How can a binder cover exposed greasy side chains while also satisfying the charges around them? That is the problem posed by this largely helical site on Cmr5, a CRISPR type III-B protein from Candidatus Verstraetearchaeota. All structures and outcomes here come from computer prediction, and none has been confirmed by experiment.

Target: MSTYDVLRKFAPDASQIVRYVYFKSLARAEQELSPIRNKLLPLGEIGRGFFDAMKGVYVSAKERDKTSFFMKLYRHGDPKEILQMAEKFKNEAFRSTADDYERGFLICWEIMLRTLSSLKEEYPDYPLKDEQPQAAEVKTEEESFEVAPRKKSKEKEKNRSKNKDKDKDKDKD

Starting nanobody: EVQLVESGGGVVQPGGSLRLSCVASRIRSSLRVLAWYRQTPGNQRDWLATIGITDSTEYADSVKGRFTVSRDNAKNTVYLQMNSLRPEDTALYYCRDQMPLYWGQGTLVTVSS

This is the structural model for those sequences.
């Protein structure tokens, strides 16, 4: 399995960080970084490069530095140019001169830029909406995301029904 | 580990010029977005200039026309040419990788008569 194929298993995590930052869910982005770090750093320098790219997206949004690379693309980037940059990073990651750190870094940015491009095509005005004043809810602004715990996954759950049967005792609750 | 090392700071008279350098290690600067910031005591770091992957440049209004950022990929180095320096340009100057958001250690520029 190639190095690229190994890192592609983490593509959903990289895309998810971009989505959380895109929609200003910084508390959720922060919560995801530690588990992902624990999965990536054991891979060595290639995992560290991949993680550094993901963390860079989160930190640029948290600092609100509109001059950072990600924030300029997020607010003003053209989706087509972002995709061209993603292709450049992919090509550079496959050059024989790239070391493991650089390869992981560039592969992750390729993934994140493709995700960003798609989001900007679908929600082009969202990045320019000014956030509601966050200073008034200092210590709890990260917890003001929807209180409901992402149980949309449960979608349900389906529950149902079936009941099948035996599982029944452990729904303890 | 990625490192950014600034140099070229020093003491210069008002109206003078300095050229700062930022040497990158463990990364190719041509594949990074690098920026210059400065900080005076008691204040936040202020963004000054950025050079993008295609060598496009952007400047803060406070330095536009006086400062120029450039890159030498063969030396893995980014430069900040500072002209027409003023006493209020006295600060620690930092290079920053804008993609993983790493800082250099800074180089001091003092503009005084």

Numbering runs sequentially along each chain, without an antibody scheme. Mutations are always in the binder, and each variant is compared with the parent sequence, the best design so far.

## Variant 1

Problem: In CDR3, R96 forms salt bridges with target E63 and D65, and Y102 hydrogen-bonds to target D52. What does R96N+Y102F do?

Solution: Predicted affinity decreases sharply. Neither new residue holds a steady contact, and binder L101 loses some packing. Removing a charge and a hydroxyl probably leaves the acids without partners.

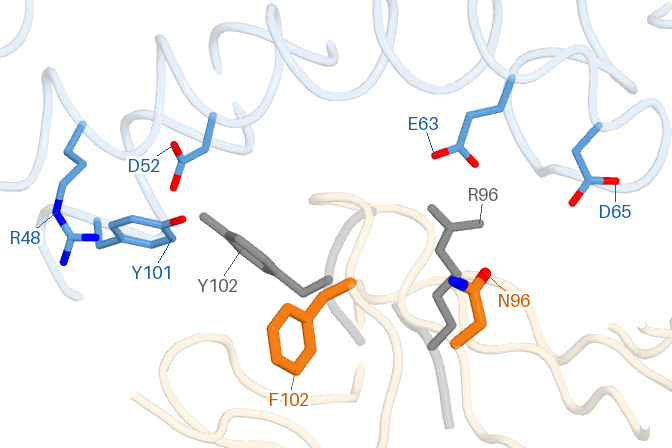
R96N+Y102F near target D52, E63 and D65, with old side chains gray, new ones orange and target residues blue. Throughout, dashed lines are the polar contacts of just the one model drawn; some don't hold up in repeat predictions, and the text doesn't count them.

## Variant 2

Problem: CDR1's R32 has no steady contact, while CDR3's M99 packs against target F69, F89, F105 and W109. How does R32G+M99T fare?

Solution: It ranks far lower, and no reliable pose emerges. Threonine may be too short and polar for this aromatic cluster, though glycine could also loosen CDR1.

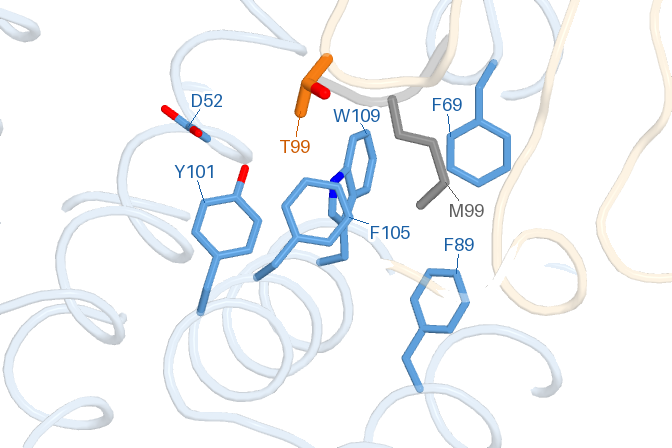
M99T overlaid on the earlier pose, near target F69, F89, F105 and W109.

## Variant 3

Problem: CDR2's T50 grazes target T67, and CDR3's L101 rests on target G56, V59 and S60. What follows from T50S+L101A?

Solution: Predicted affinity increases, making this the parent sequence. S50 has no steady contact, A101 keeps only V59, and binder Q98 gains a hydrogen bond to the target's F69 backbone. That bond may help, but neither mutation can be credited alone.

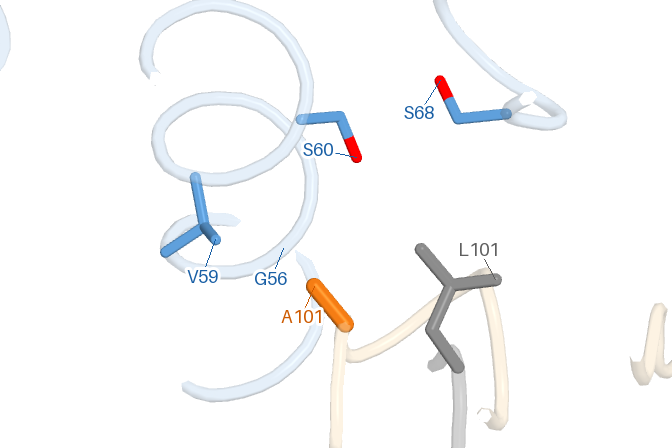
L101A beside target G56, V59, S60 and S68.

## Variant 4

Problem: CDR1's V33 touches target F69, and CDR2's I53 covers target F69, M85 and F89. What happens with V33L+I53V?

Solution: The pair is predicted to destabilize the complex greatly. L33 still meets F69, but V53 merely brushes target K88, and Q98 trades its F69 bond for one to target T67. Shifting bulk between these positions seems to spoil the hydrophobic fit.

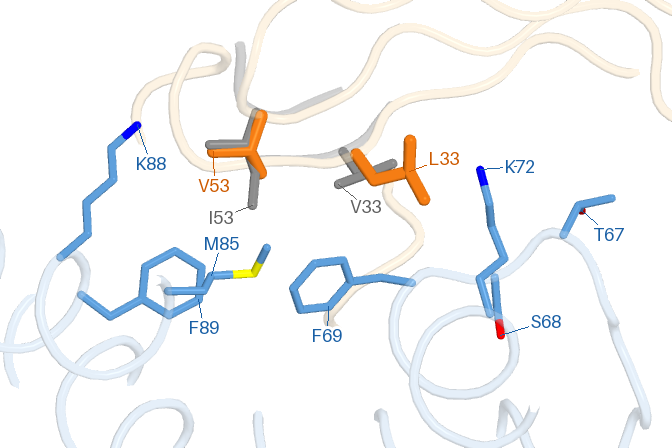
V33L+I53V near target F69, M85, K88 and F89.

## Variant 5

Problem: CDR1's S29 makes a backbone hydrogen bond to target E102, while Q98 touches target S68 and bonds to F69. Where does S29Y+Q98L rank?

Solution: Far lower. The pose shifts, Y29 only packs against E102, and binder V2 leaves target Y101. L98 still bonds to F69 through its backbone, but may suit the polar T67 and S68 beside it poorly.

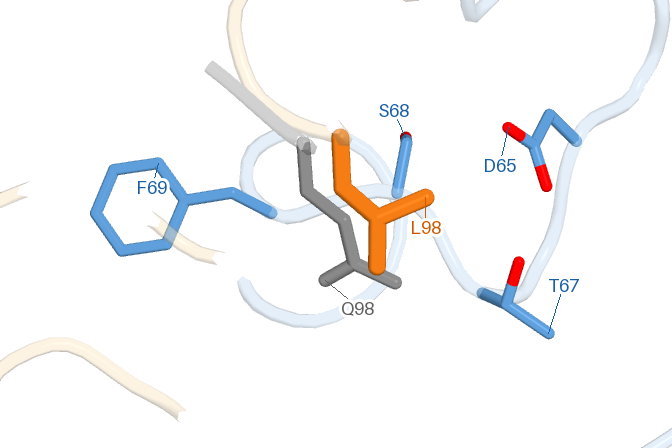
Q98L beside target D65, T67, S68 and F69.

## Variant 6

Problem: CDR1's R26 lightly touches target D99 and E102, and I53 sits on its hydrophobic patch. What is the effect of R26P+I53V?

Solution: Predicted affinity is much lower. The binder moves, P26 has no steady partner, and V53 rests on target K88 instead. Lost hydrophobic coverage is a plausible cause, as is proline's constraint on the loop.

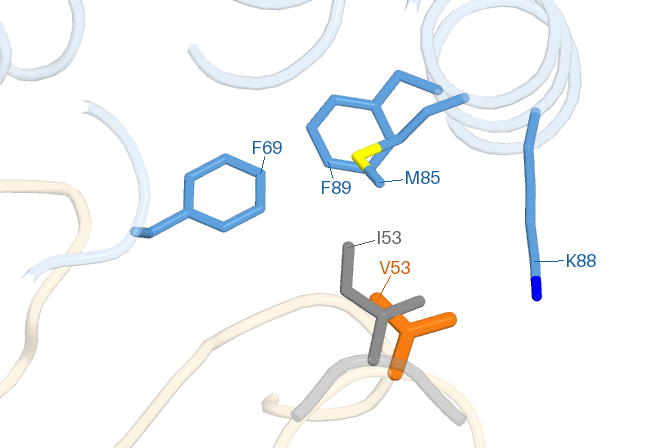
I53V near target F69, M85, K88 and F89.

## Variant 7

Problem: S29 bonds to target E102, and binder Y102 now only skims target D52. How does S29H+Y102W compare?

Solution: Predicted affinity decreases steeply. W102 packs against D52, but H29 has no steady contact and Q98 loses its F69 bond. The extra packing apparently cannot replace two hydrogen bonds.

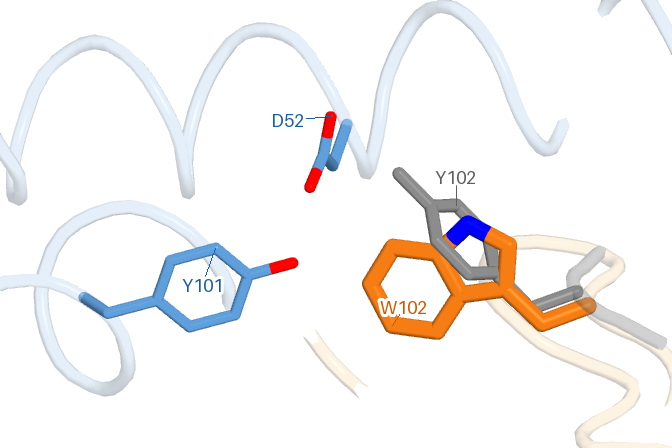
Y102W beside target D52 and Y101.

## Variant 8

Problem: I53 contacts target F69, M85 and F89, and binder Y102 lies near target D52. What comes of I53V+Y102R?

Solution: The variant ranks much lower. R102 forms a salt bridge with D52, yet the pose shifts, V53 misses M85, and Q98's F69 bond disappears. Three large drops now share I53V, implicating it without isolating it.

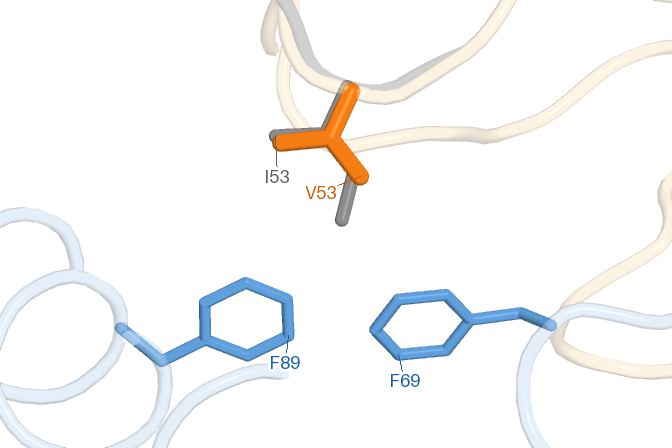
I53V near target F69 and F89, with the old binder overlaid on the new pose.

## Variant 9

Problem: CDR1's I27 packs against target Y101 and E102, and CDR3's P100 against target F105. What does I27Q+P100A bring?

Solution: It is predicted to stabilize the complex and becomes the parent sequence. Q27 hardly touches E102, A100 retains F105, and Q98 loses its F69 bond. Binder R32, however, now forms a salt bridge with E102 and packs on F105, suggesting that the loops settle differently.

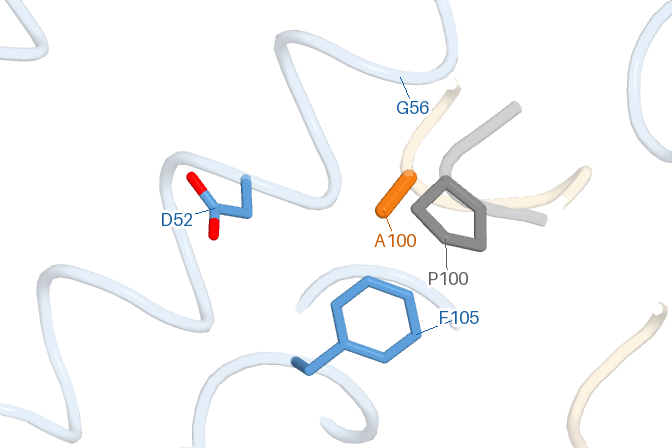
P100A near target D52, G56 and F105.

## Variant 10

Problem: V33 touches target F69, and CDR2's E58 pairs with target K72. How does V33I+E58A perform?

Solution: Predicted affinity is lower. I33 keeps F69, but A58 loses its partner, and CDR1 contacts rearrange, breaking the R32 salt bridge. The two lost charge pairs may explain the decline.

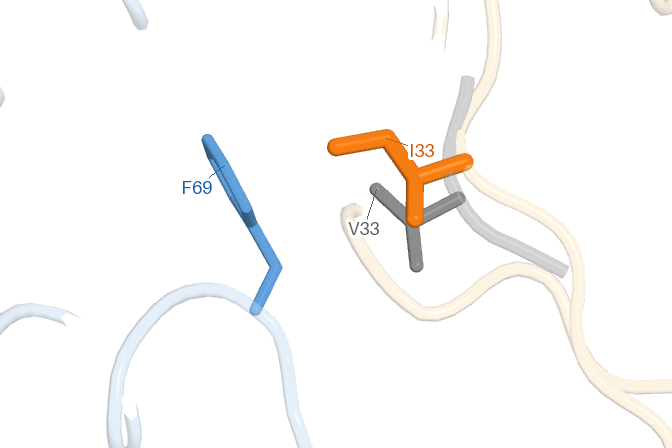
V33I beside target F69.

## Variant 11

Problem: CDR1's L31 packs against target F89, E92 and L106, while M99 sits in the aromatic cluster. What results from L31Y+M99K?

Solution: It ranks far lower, with no trustworthy pose. Burying lysine's charge is probably costly, and tyrosine may crowd its neighbours.

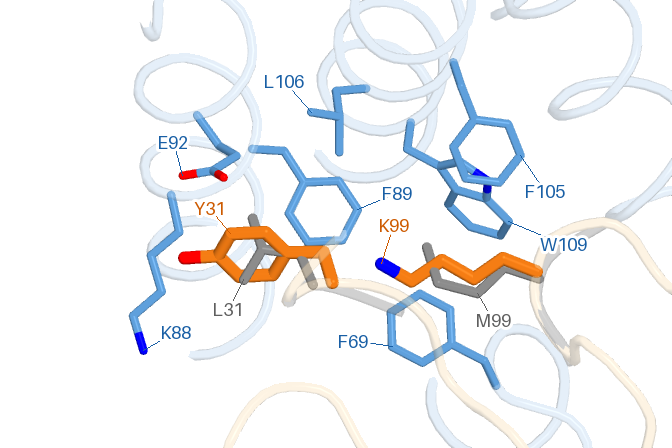
L31Y+M99K overlaid on the earlier pose, near target F69, F89, E92, F105 and W109.

## Variant 12

Problem: S29 now touches target E92 and hydrogen-bonds to E102, while R32 engages target E102 and F105. What does S29K+R32K do?

Solution: Predicted affinity is essentially unchanged, and the parent sequence stays. K29 packs on target Y101 and F105, and K32 pairs with E92 and touches target L106. New contacts seem to offset lost ones.

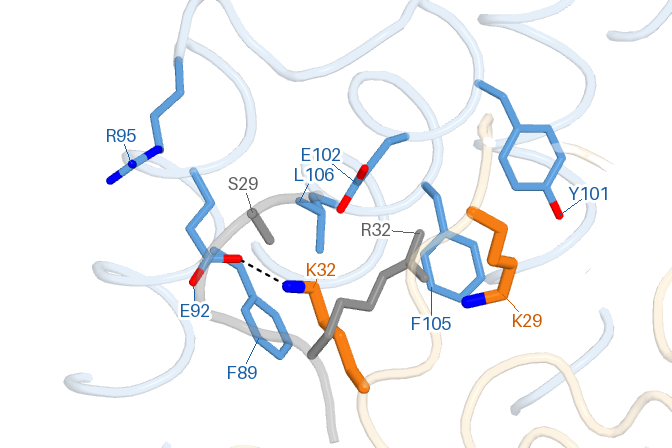
S29K+R32K near target E92, Y101, E102, F105 and L106.

## Variant 13

Problem: CDR2's T54 brushes target K88, and binder A101 touches target V59. How does T54G+A101L fare?

Solution: It ranks higher and becomes the parent sequence. G54 has no steady contact, L101 spans target G56, V59, S60 and S68, and Q98 bonds to F69 backbone to backbone. Wider coverage may help, but position 101 has now changed both ways in higher-ranking variants, so the accompanying mutations may matter more.

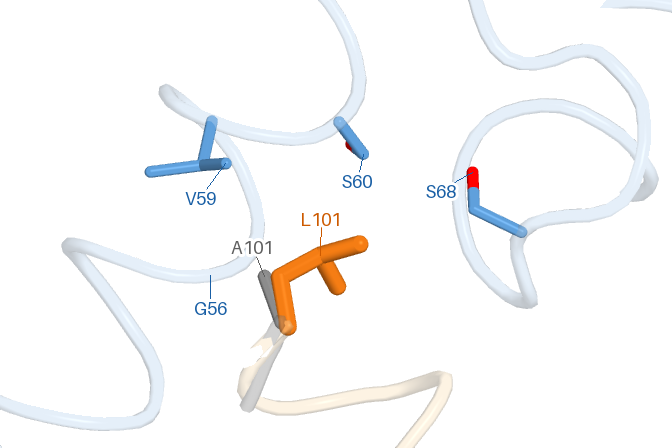
A101L against target G56, V59, S60 and S68.

## Variant 14

Problem: R26 now forms salt bridges with target E45 and D99 and packs on target Y101, while R96 pairs with target E63. What follows from R26E+R96S?

Solution: Predicted affinity decreases. The pose shifts, E26 makes only glancing contacts, S96 has no steady one, and Q98 loses its bonds to target T67. These acidic patches probably prefer positive partners.

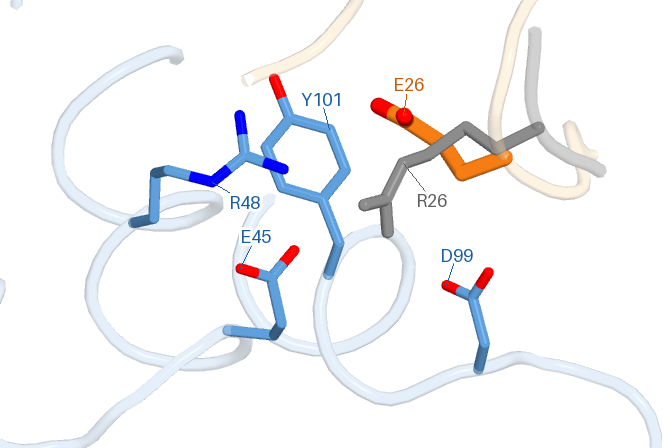
R26E near target E45, R48, D99 and Y101.

## Variant 15

Problem: S29 and R32 both engage target E102. What happens with S29R+R32S?

Solution: The ranking holds about level, so the parent sequence is retained. The pose shifts and neither new residue keeps a steady contact, while binder Y102 hydrogen-bonds to target D52. The contacts do not clearly explain this tolerance.

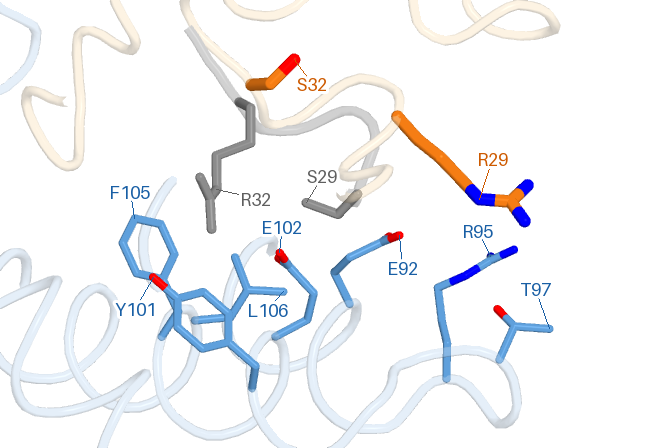
S29R+R32S near target E92, Y101, E102 and F105.

## Variant 16

Problem: S29 bonds to target E102, and E58 forms a salt bridge with target K72. What is the effect of S29I+E58R?

Solution: It is predicted to destabilize the complex severely. I29 has no steady contact, and R58 puts positive charge beside K72. The pose shifts, bringing binder R28 near both target E92 and R95. Repulsion between like charges probably contributes.

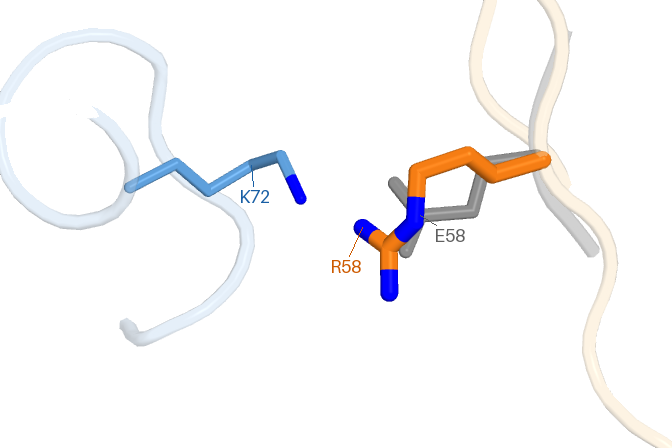
E58R beside target K72.

## What the target wants

The best design is variant 13, which ranks far above the start and has a confidently predicted interface. It carries I27Q+T50S+T54G+P100A, with L101 restored.

Final nanobody: EVQLVESGGGVVQPGGSLRLSCVASRQRSSLRVLAWYRQTPGNQRDWLASIGIGDSTEYADSVKGRFTVSRDNAKNTVYLQMNSLRPEDTALYYCRDQMALYWGQGTLVTVSS

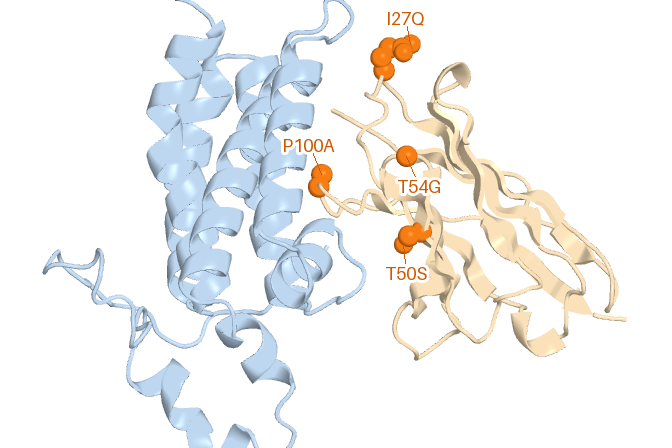
The final complex, with the target pale blue, the binder pale orange and side chains that differ from the start as orange spheres.

Although mutations were only tested in pairs, the predictions favor a hydrophobic centre. Binder M99 sits among target F69, F89, F105 and W109, supported by L31, V33 and I53, while binder L101 covers the helix around target V59.

Around it, they favor complementary charges: binder R26 for target E45 and D99, R96 for target E63, and E58 for target K72. Binder Y37 and Q98 supply hydrogen bonds to the target loop around T67. Binder S29 and R32 engage target E102, but tolerate paired replacements that keep a positive charge. Small residues are accommodated at binder positions 50, 54 and 100.

The predictions argue against polar or charged side chains at binder position 99, shortening I53, aromatic or greasy residues at 29, and removing or reversing the charges at 26, 58 and 96.